Nanobody variants against a DUF2255 family protein

The target is a DUF2255 family protein from unclassified Chloroflexota.

Target sequence: MSFPPATLALLDRTAEVDIETRSAKGAAHRVPIWVVVDGEDVFVRTYRGDKSRWYRELRAAPGALVAGSKRIGVRAVPATDRESIRRTSDAYRAKYAKSGSLNSMLRQAVLDTTLRLEPA

Starting nanobody, numbered sequentially rather than by an antibody scheme: QLQLVESGGGLVQAGGSLRLSCTASGSGYNMGWFRQGPGKEREFVAYIRHRTGYTYYADSVKGRFTISRDNAKNTLYLQMNSLKSEDTAVYYCAAVDYRGGPRVVWGKGTRVTVSS

The predicted pose of the binder on its target:
Amino acid sequence: MSFPPATLALLDRTAEVDIETRSAKGAAHRVPIWVVVDGEDVFVRTYRGDKSRWYRELRAAPGALVAGSKRIGVRAVPATDRESIRRTSDAYRAKYAKSGSLNSMLRQAVLDTTLRLEPA
Amino acid sequence: QLQLVESGGGLVQAGGSLRLSCTASGSGYNMGWFRQGPGKEREFVAYIRHRTGYTYYADSVKGRFTISRDNAKNTLYLQMNSLKSEDTAVYYCAAVDYRGGPRVVWGKGTRVTVSS
């Protein structure tokens, strides 16, 4: 199961994509995150780990990416194998080379927060 | 400053072919083609990743259109075969410029009209 090609191209060209998640009580939360694409795969990471509300909530239940006018249902799968981590780090370097926040996404301490997103 | 110049548009009969070109003033970009038909919003057509050459196509053009590039000439192509009236649109070249954060640079567009 993979995202439509138009969705992959949209995510690749969007600087900050909103992630929408819900608490156990149903309250919705929406914040910008960095989304990267490699081939047909979509990866995300957080430099804040479990302090990141969207990360905890997305690990617990499906959410959605919002890019421009498009809303894309997603679920998270941990992607902590060496190859997924390398692919994600390389994609962040390519997409965000000029950002002062890039290094926070590449630190050893956060690599195990790498998630692959799948259509939900 | 990245600049994109499209060419190759024109009038063609249904079933015919055209090749669009987009010359970029620099290299290293993920690039694509988008189009806007009469009364419609701009829509995705095809996209190619710079580093890997991986390609993406809208379902409506898959098997008929081919995106490619010539890195020596900084030129992106769209080979359009088996053209249909619904392919009538202004076609826009796009490049993703990551050197200040991801943003899209658009060309001025080239018009394609497919007649019956």

All structures and effects on binding are computed, not measured, with each outcome reflecting how a structure prediction model rates the interface.

Design 1 makes the mutation Pro102Phe in the starting nanobody, where the proline rests against target Ala15, Lys95 and Tyr96. It scores far above the start and becomes the best design so far. Phe102 keeps those partners and also reaches target Thr14. The larger ring probably covers more of the nonpolar surface offered by the alanine, the tyrosine and the lysine's hydrocarbon stem. Phe102 is carried forward.

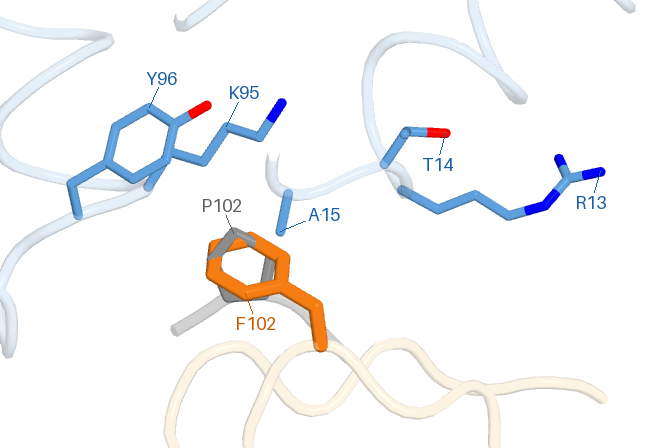
Pro102Phe beside target Arg13, Thr14, Ala15, Lys95 and Tyr96, with the old side chain in gray, the new one in orange and target residues in blue. Each close-up shows one of several predicted models, with close polar atoms joined by dashes; some don't hold up in repeat predictions, and the text doesn't count them.

Design 2 tries Arg51Ile, replacing a binder arginine that forms a salt bridge with target Asp38. It scores about level with the best design so far, and Arg51 stays. Ile51 has no lasting contact with the target, so the salt bridge appears to contribute little, as is common for charge pairs that compete with water.

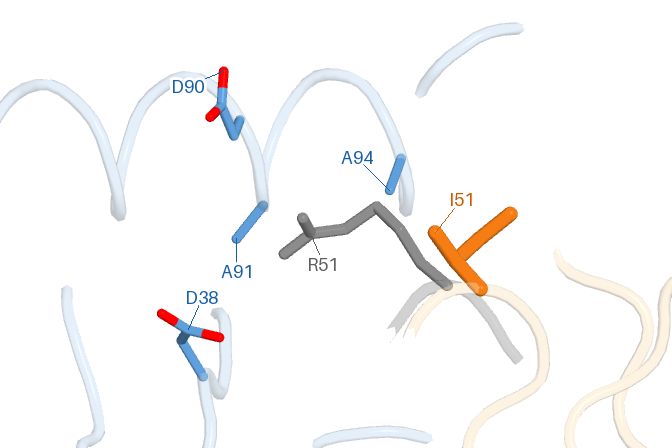
Arg51Ile, with target Asp38, Asp90, Ala91 and Ala94.

Design 3 carries Tyr47Thr. Binder Tyr47 lies against Ala9 and Asp12 on a target helix and hydrogen bonds to Asp12. The mutation is computed to be strongly unfavorable and is dropped. No reliable bound arrangement emerges. Threonine has a hydroxyl too, but is probably too short to reach the aspartate or cover the helix as the ring does.

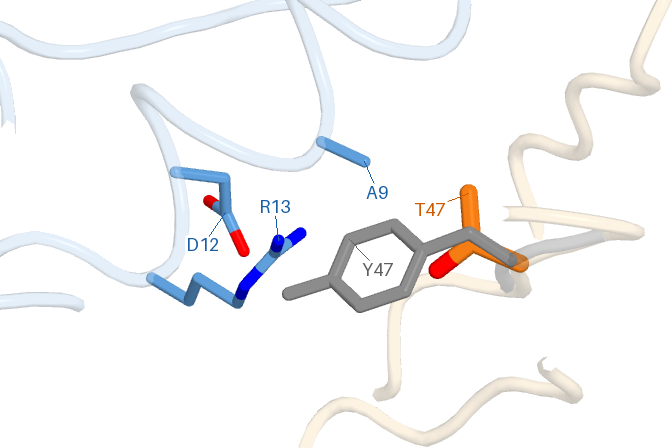
Tyr47Thr laid onto the earlier design's pose, with target Ala9, Asp12 and Arg13.

Design 4 introduces Val96Ala at a binder position that touches target Arg13. It scores below the best design so far, so Val96 is kept. Ala96 still meets Arg13, but a lone methyl group likely fits less snugly against the arginine's long side chain.

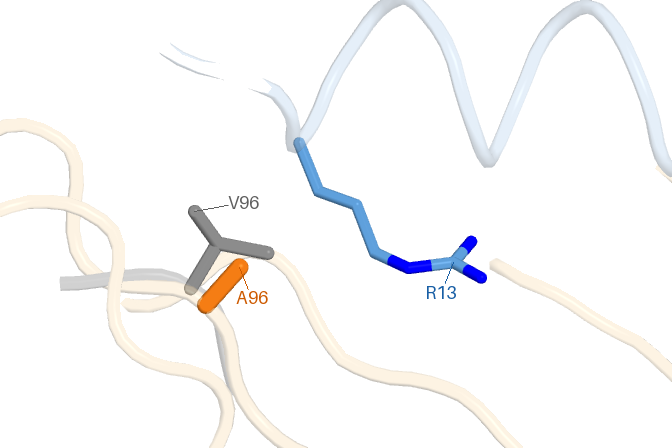
Val96Ala next to target Arg13.

Design 5 tests Tyr56Phe. The binder tyrosine contacts target Leu8 and Gly39 and hydrogen bonds to the Gly39 backbone. The result falls far below the best design so far, and Tyr56 stays. Phe56 touches target Pro5 and Leu8 but loses Gly39 altogether. Since the mutation removes only the hydroxyl, that group's bond to the target loop seems to be an important anchor.

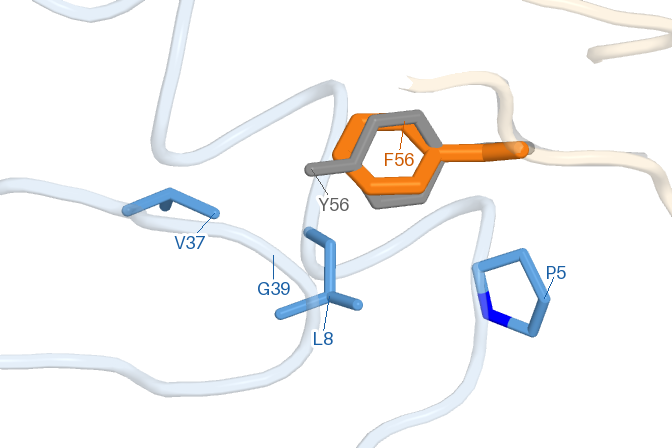
Tyr56Phe among target Pro5, Leu8, Val37 and Gly39.

Design 6, Tyr47Asn, replaces the binder ring that sits on target Ala9 and hydrogen bonds to Asp12. It scores far below the best design so far and is set aside. The model cannot place this nanobody with confidence. Asparagine can donate hydrogen bonds, but presumably lacks the reach and broad face of tyrosine.

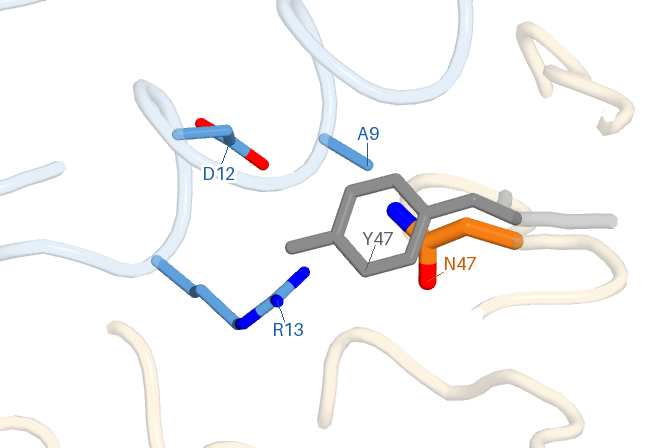
Tyr47Asn, with target Ala9, Asp12 and Arg13.

Design 7 makes Tyr56Thr, where the binder tyrosine spans target Leu8 and the backbone of Gly39. This is computed to be highly unfavorable and is not kept. The complex is too uncertain to assign new contacts. Together with Tyr56Phe, the result suggests that the position needs both a hydroxyl and a ring to hold it out toward the target loop.

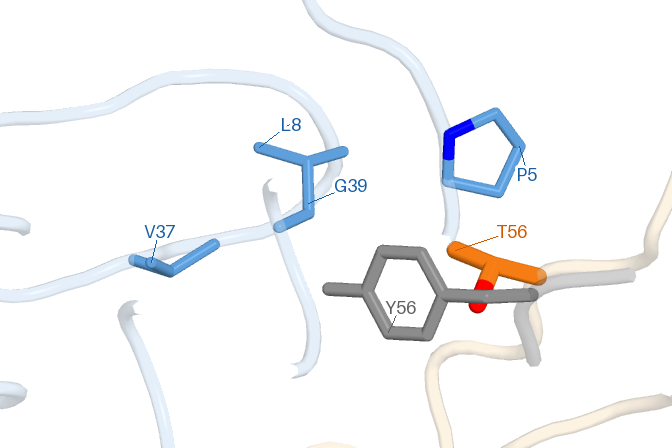
Tyr56Thr, with target Pro5, Leu8, Val37 and Gly39.

In design 8, Arg51Lys exchanges the binder's salt bridge partner for target Asp38 with another positive residue. The computed effect is roughly neutral, leaving the best design so far unchanged. Despite its charge, Lys51 forms no persistent target contact. As with isoleucine, losing the bridge seems to cost little.

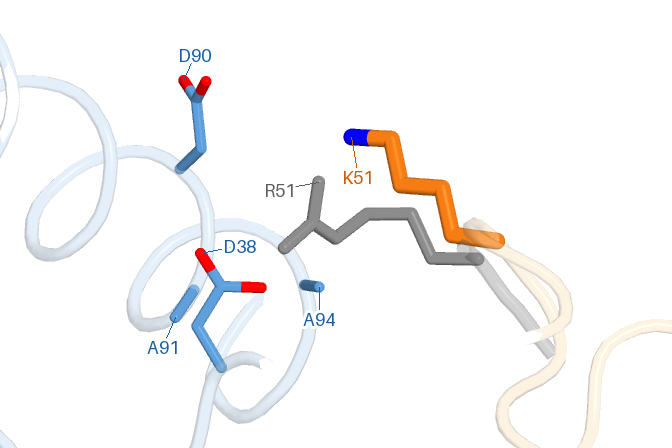
Arg51Lys near target Asp38, Asp90, Ala91 and Ala94.

Design 9 places Tyr47Val at the binder's contact with target Ala9 and Asp12. It scores far below the best design so far and is discarded. The prediction settles on no dependable binding geometry. Valine is nonpolar but short and cannot hydrogen bond through its side chain, so hydrophobic character alone appears insufficient.

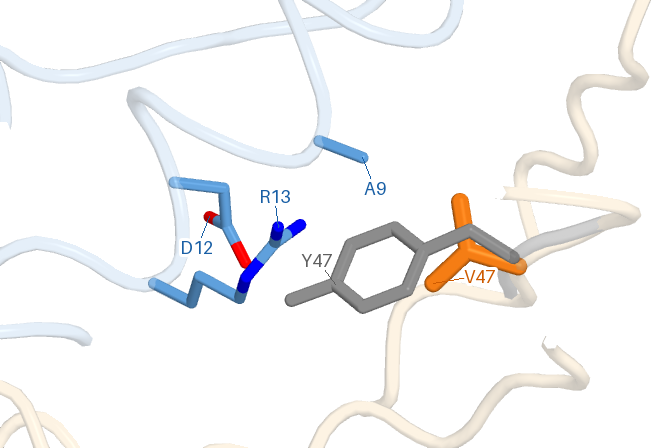
Tyr47Val overlaid on the earlier design's pose, beside target Ala9, Asp12 and Arg13.

Design 10 uses Val96Leu to lengthen the binder side chain that leans on target Arg13. The mutation is computed to be strongly unfavorable, and valine stays. Leu96 still touches Arg13, so the contacts alone do not explain the drop. With alanine also scoring lower, a plausible reading is that the space suits valine's size and shape, and leucine crowds it.

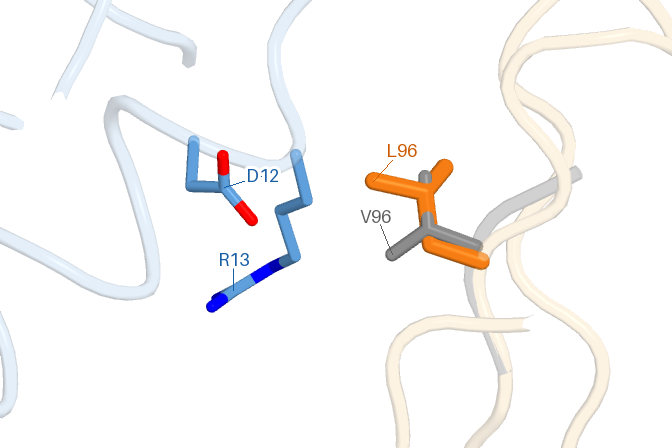
Val96Leu, with target Asp12 and Arg13.

Design 11 carries Tyr47Ser, changing the binder residue that covers target Ala9 and bonds to Asp12. Its score lands far below the best design so far, and Tyr47 is retained. There is no trustworthy model of the bound state. Like threonine, serine probably holds its hydroxyl too near the backbone to stand in for tyrosine.

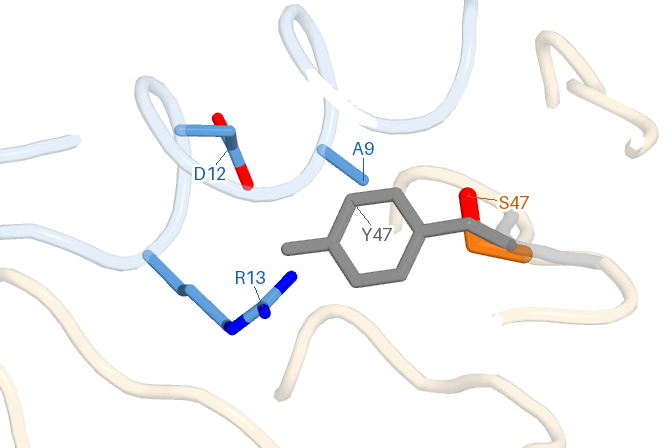
Tyr47Ser laid onto the earlier design's pose, with target Ala9, Asp12 and Arg13.

Design 12 tries Arg51Tyr on the binder arginine paired with target Asp38. It scores far below the best design so far and is not adopted. Tyr51 makes no stable target contact, but neither do isoleucine and lysine, which are tolerated, so the missing salt bridge does not account for the result. The bulky, rigid ring may instead disturb the surrounding binder loop.

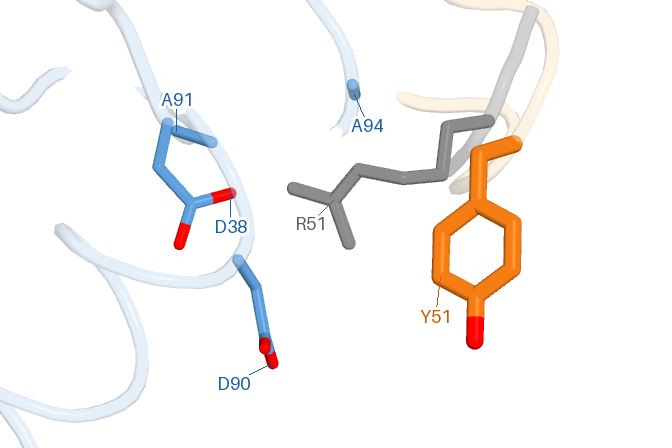
Arg51Tyr, with target Asp38, Asp90, Ala91 and Ala94.

Design 13, Tyr47Lys, puts a positive charge where the binder tyrosine meets target Ala9 and Asp12. The change is computed to be very unfavorable and is dropped. Lysine could in principle pair with the aspartate, yet no convincing complex is predicted. A flexible chain apparently cannot replace a flat ring with a well-placed hydroxyl.

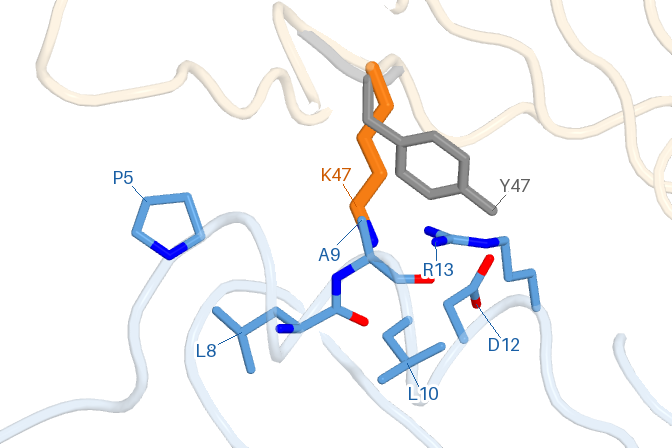
Tyr47Lys superimposed on the earlier design's pose, with target Pro5, Leu8, Ala9, Leu10, Asp12 and Arg13.

Design 14 makes Phe102Glu, replacing the binder ring that nestles among target Thr14, Ala15, Lys95 and Tyr96. It scores far below the best design so far, and Phe102 stays. The nanobody's placement becomes uncertain. Even with Lys95 nearby, this patch seems to prefer nonpolar contact, and a carboxylate would be costly to take out of water.

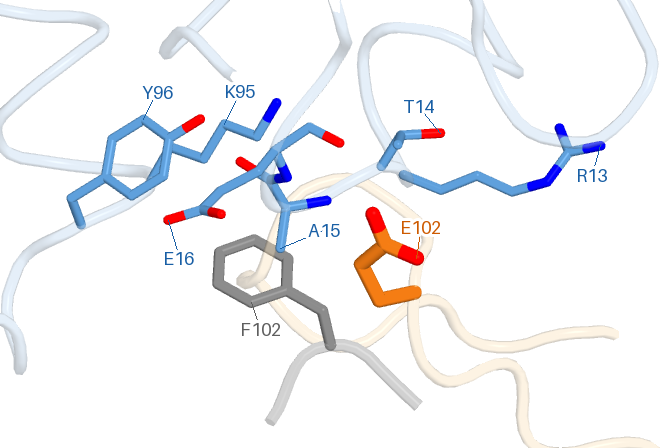
Phe102Glu laid onto the earlier design's pose, with target Arg13, Thr14, Ala15, Glu16, Lys95 and Tyr96.

Design 15 introduces Arg49Ser. Binder Arg49 forms a salt bridge with target Asp12 and a hydrogen bond to the backbone of target Val37. The mutation is computed to be favorable, making this the best design so far, and Ser49 is carried forward with Phe102. The serine has no consistent target contact of its own. Elsewhere, binder Arg51 gains contact with target Ala91 and Ala94, while binder Phe34 loses touch with target Arg13. The local contacts do not explain the gain, but removing a long side chain may let the neighboring parts of the nanobody settle more comfortably.

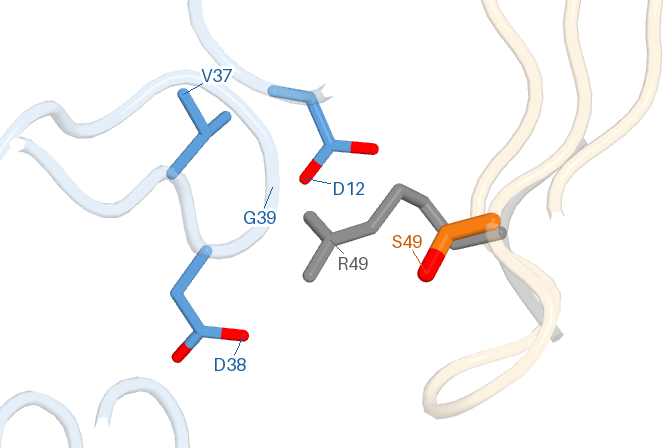
Arg49Ser, with target Asp12, Val37, Asp38 and Gly39.

Design 16 tests Val104Glu, at a binder valine that now only grazes target Arg13. It scores above the best design so far and takes its place, so Glu104 is kept. The glutamate forms a salt bridge with Arg13. Binder Phe34 and Tyr47 also gain contact with that arginine, while binder Tyr98 loses contact with target Ala94. The complementary charge likely helps directly, and may also hold Arg13 where the aromatic rings can meet it.

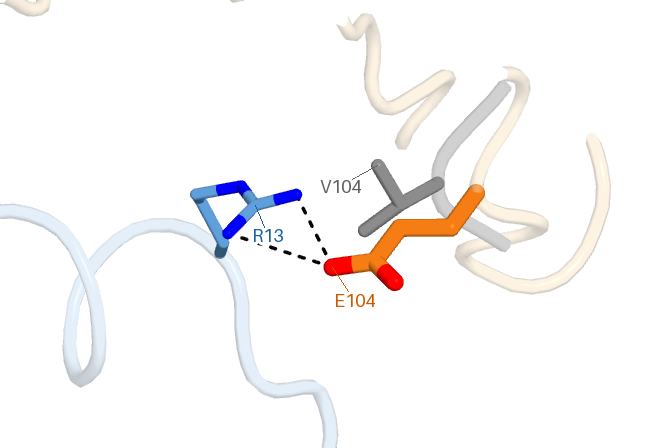
Val104Glu next to target Arg13.

Design 17 makes Arg99Trp, where the binder arginine lies alongside target Lys98. The mutation is computed to be strongly unfavorable against the best design so far, and Arg99 stays. No well-defined complex results, so contacts cannot show the cause. The broad indole may fit poorly where a flexible arginine can adapt, or may reshape the binder loop that carries Phe102.

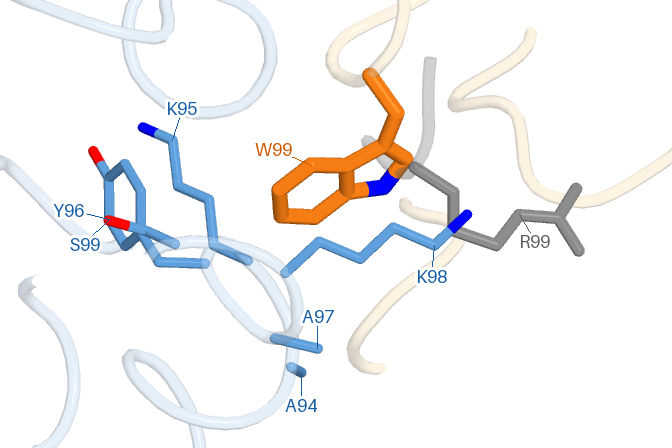
Arg99Trp beside the target stretch from Ala94 to Ser99, including Lys98.

The highest-ranked variant overall is design 16, which combines Arg49Ser, Pro102Phe and Val104Glu. It scores far above the starting nanobody, and its interface is predicted with confidence.

Final sequence: QLQLVESGGGLVQAGGSLRLSCTASGSGYNMGWFRQGPGKEREFVAYISHRTGYTYYADSVKGRFTISRDNAKNTLYLQMNSLKSEDTAVYYCAAVDYRGGFREVWGKGTRVTVSS

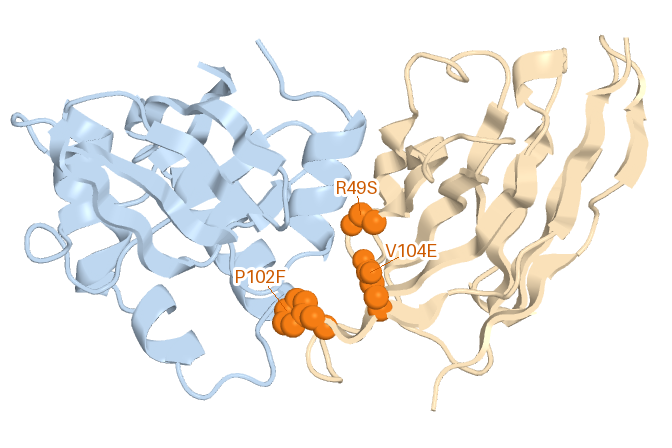
The whole final complex, with the target in pale blue, the binder in pale orange and the side chains that differ from the start as orange spheres.

The predictions favor a binder that sets aromatic side chains against the target helix around Ala9, Asp12 and Arg13 and against the nearby loops. Tyrosine is preferred at binder position 47, where it covers the helix and hydrogen bonds to target Asp12, and at position 56, where its hydroxyl reaches the backbone of target Gly39. Binder position 102 does best with phenylalanine against target Ala15, Lys95 and Tyr96. Target Arg13 is best met by valine at binder position 96 and a negative charge at 104.

In the final model, binder Phe34 also touches target Arg13, binder Phe44 covers target Pro5, Ala6 and Ala9, and binder Tyr54 and Tyr98 hydrogen bond to target Glu40 and Asp12, respectively. These positions are not varied, so their importance is untested.

At binder position 49, the predictions prefer serine to arginine despite the polar contacts given up, and position 51 accepts arginine, lysine or isoleucine in the background tested. They argue against short side chains or lysine at 47, losing either the hydroxyl or the ring at 56, shrinking or enlarging Val96, glutamate at 102, tyrosine at 51 and tryptophan at 99.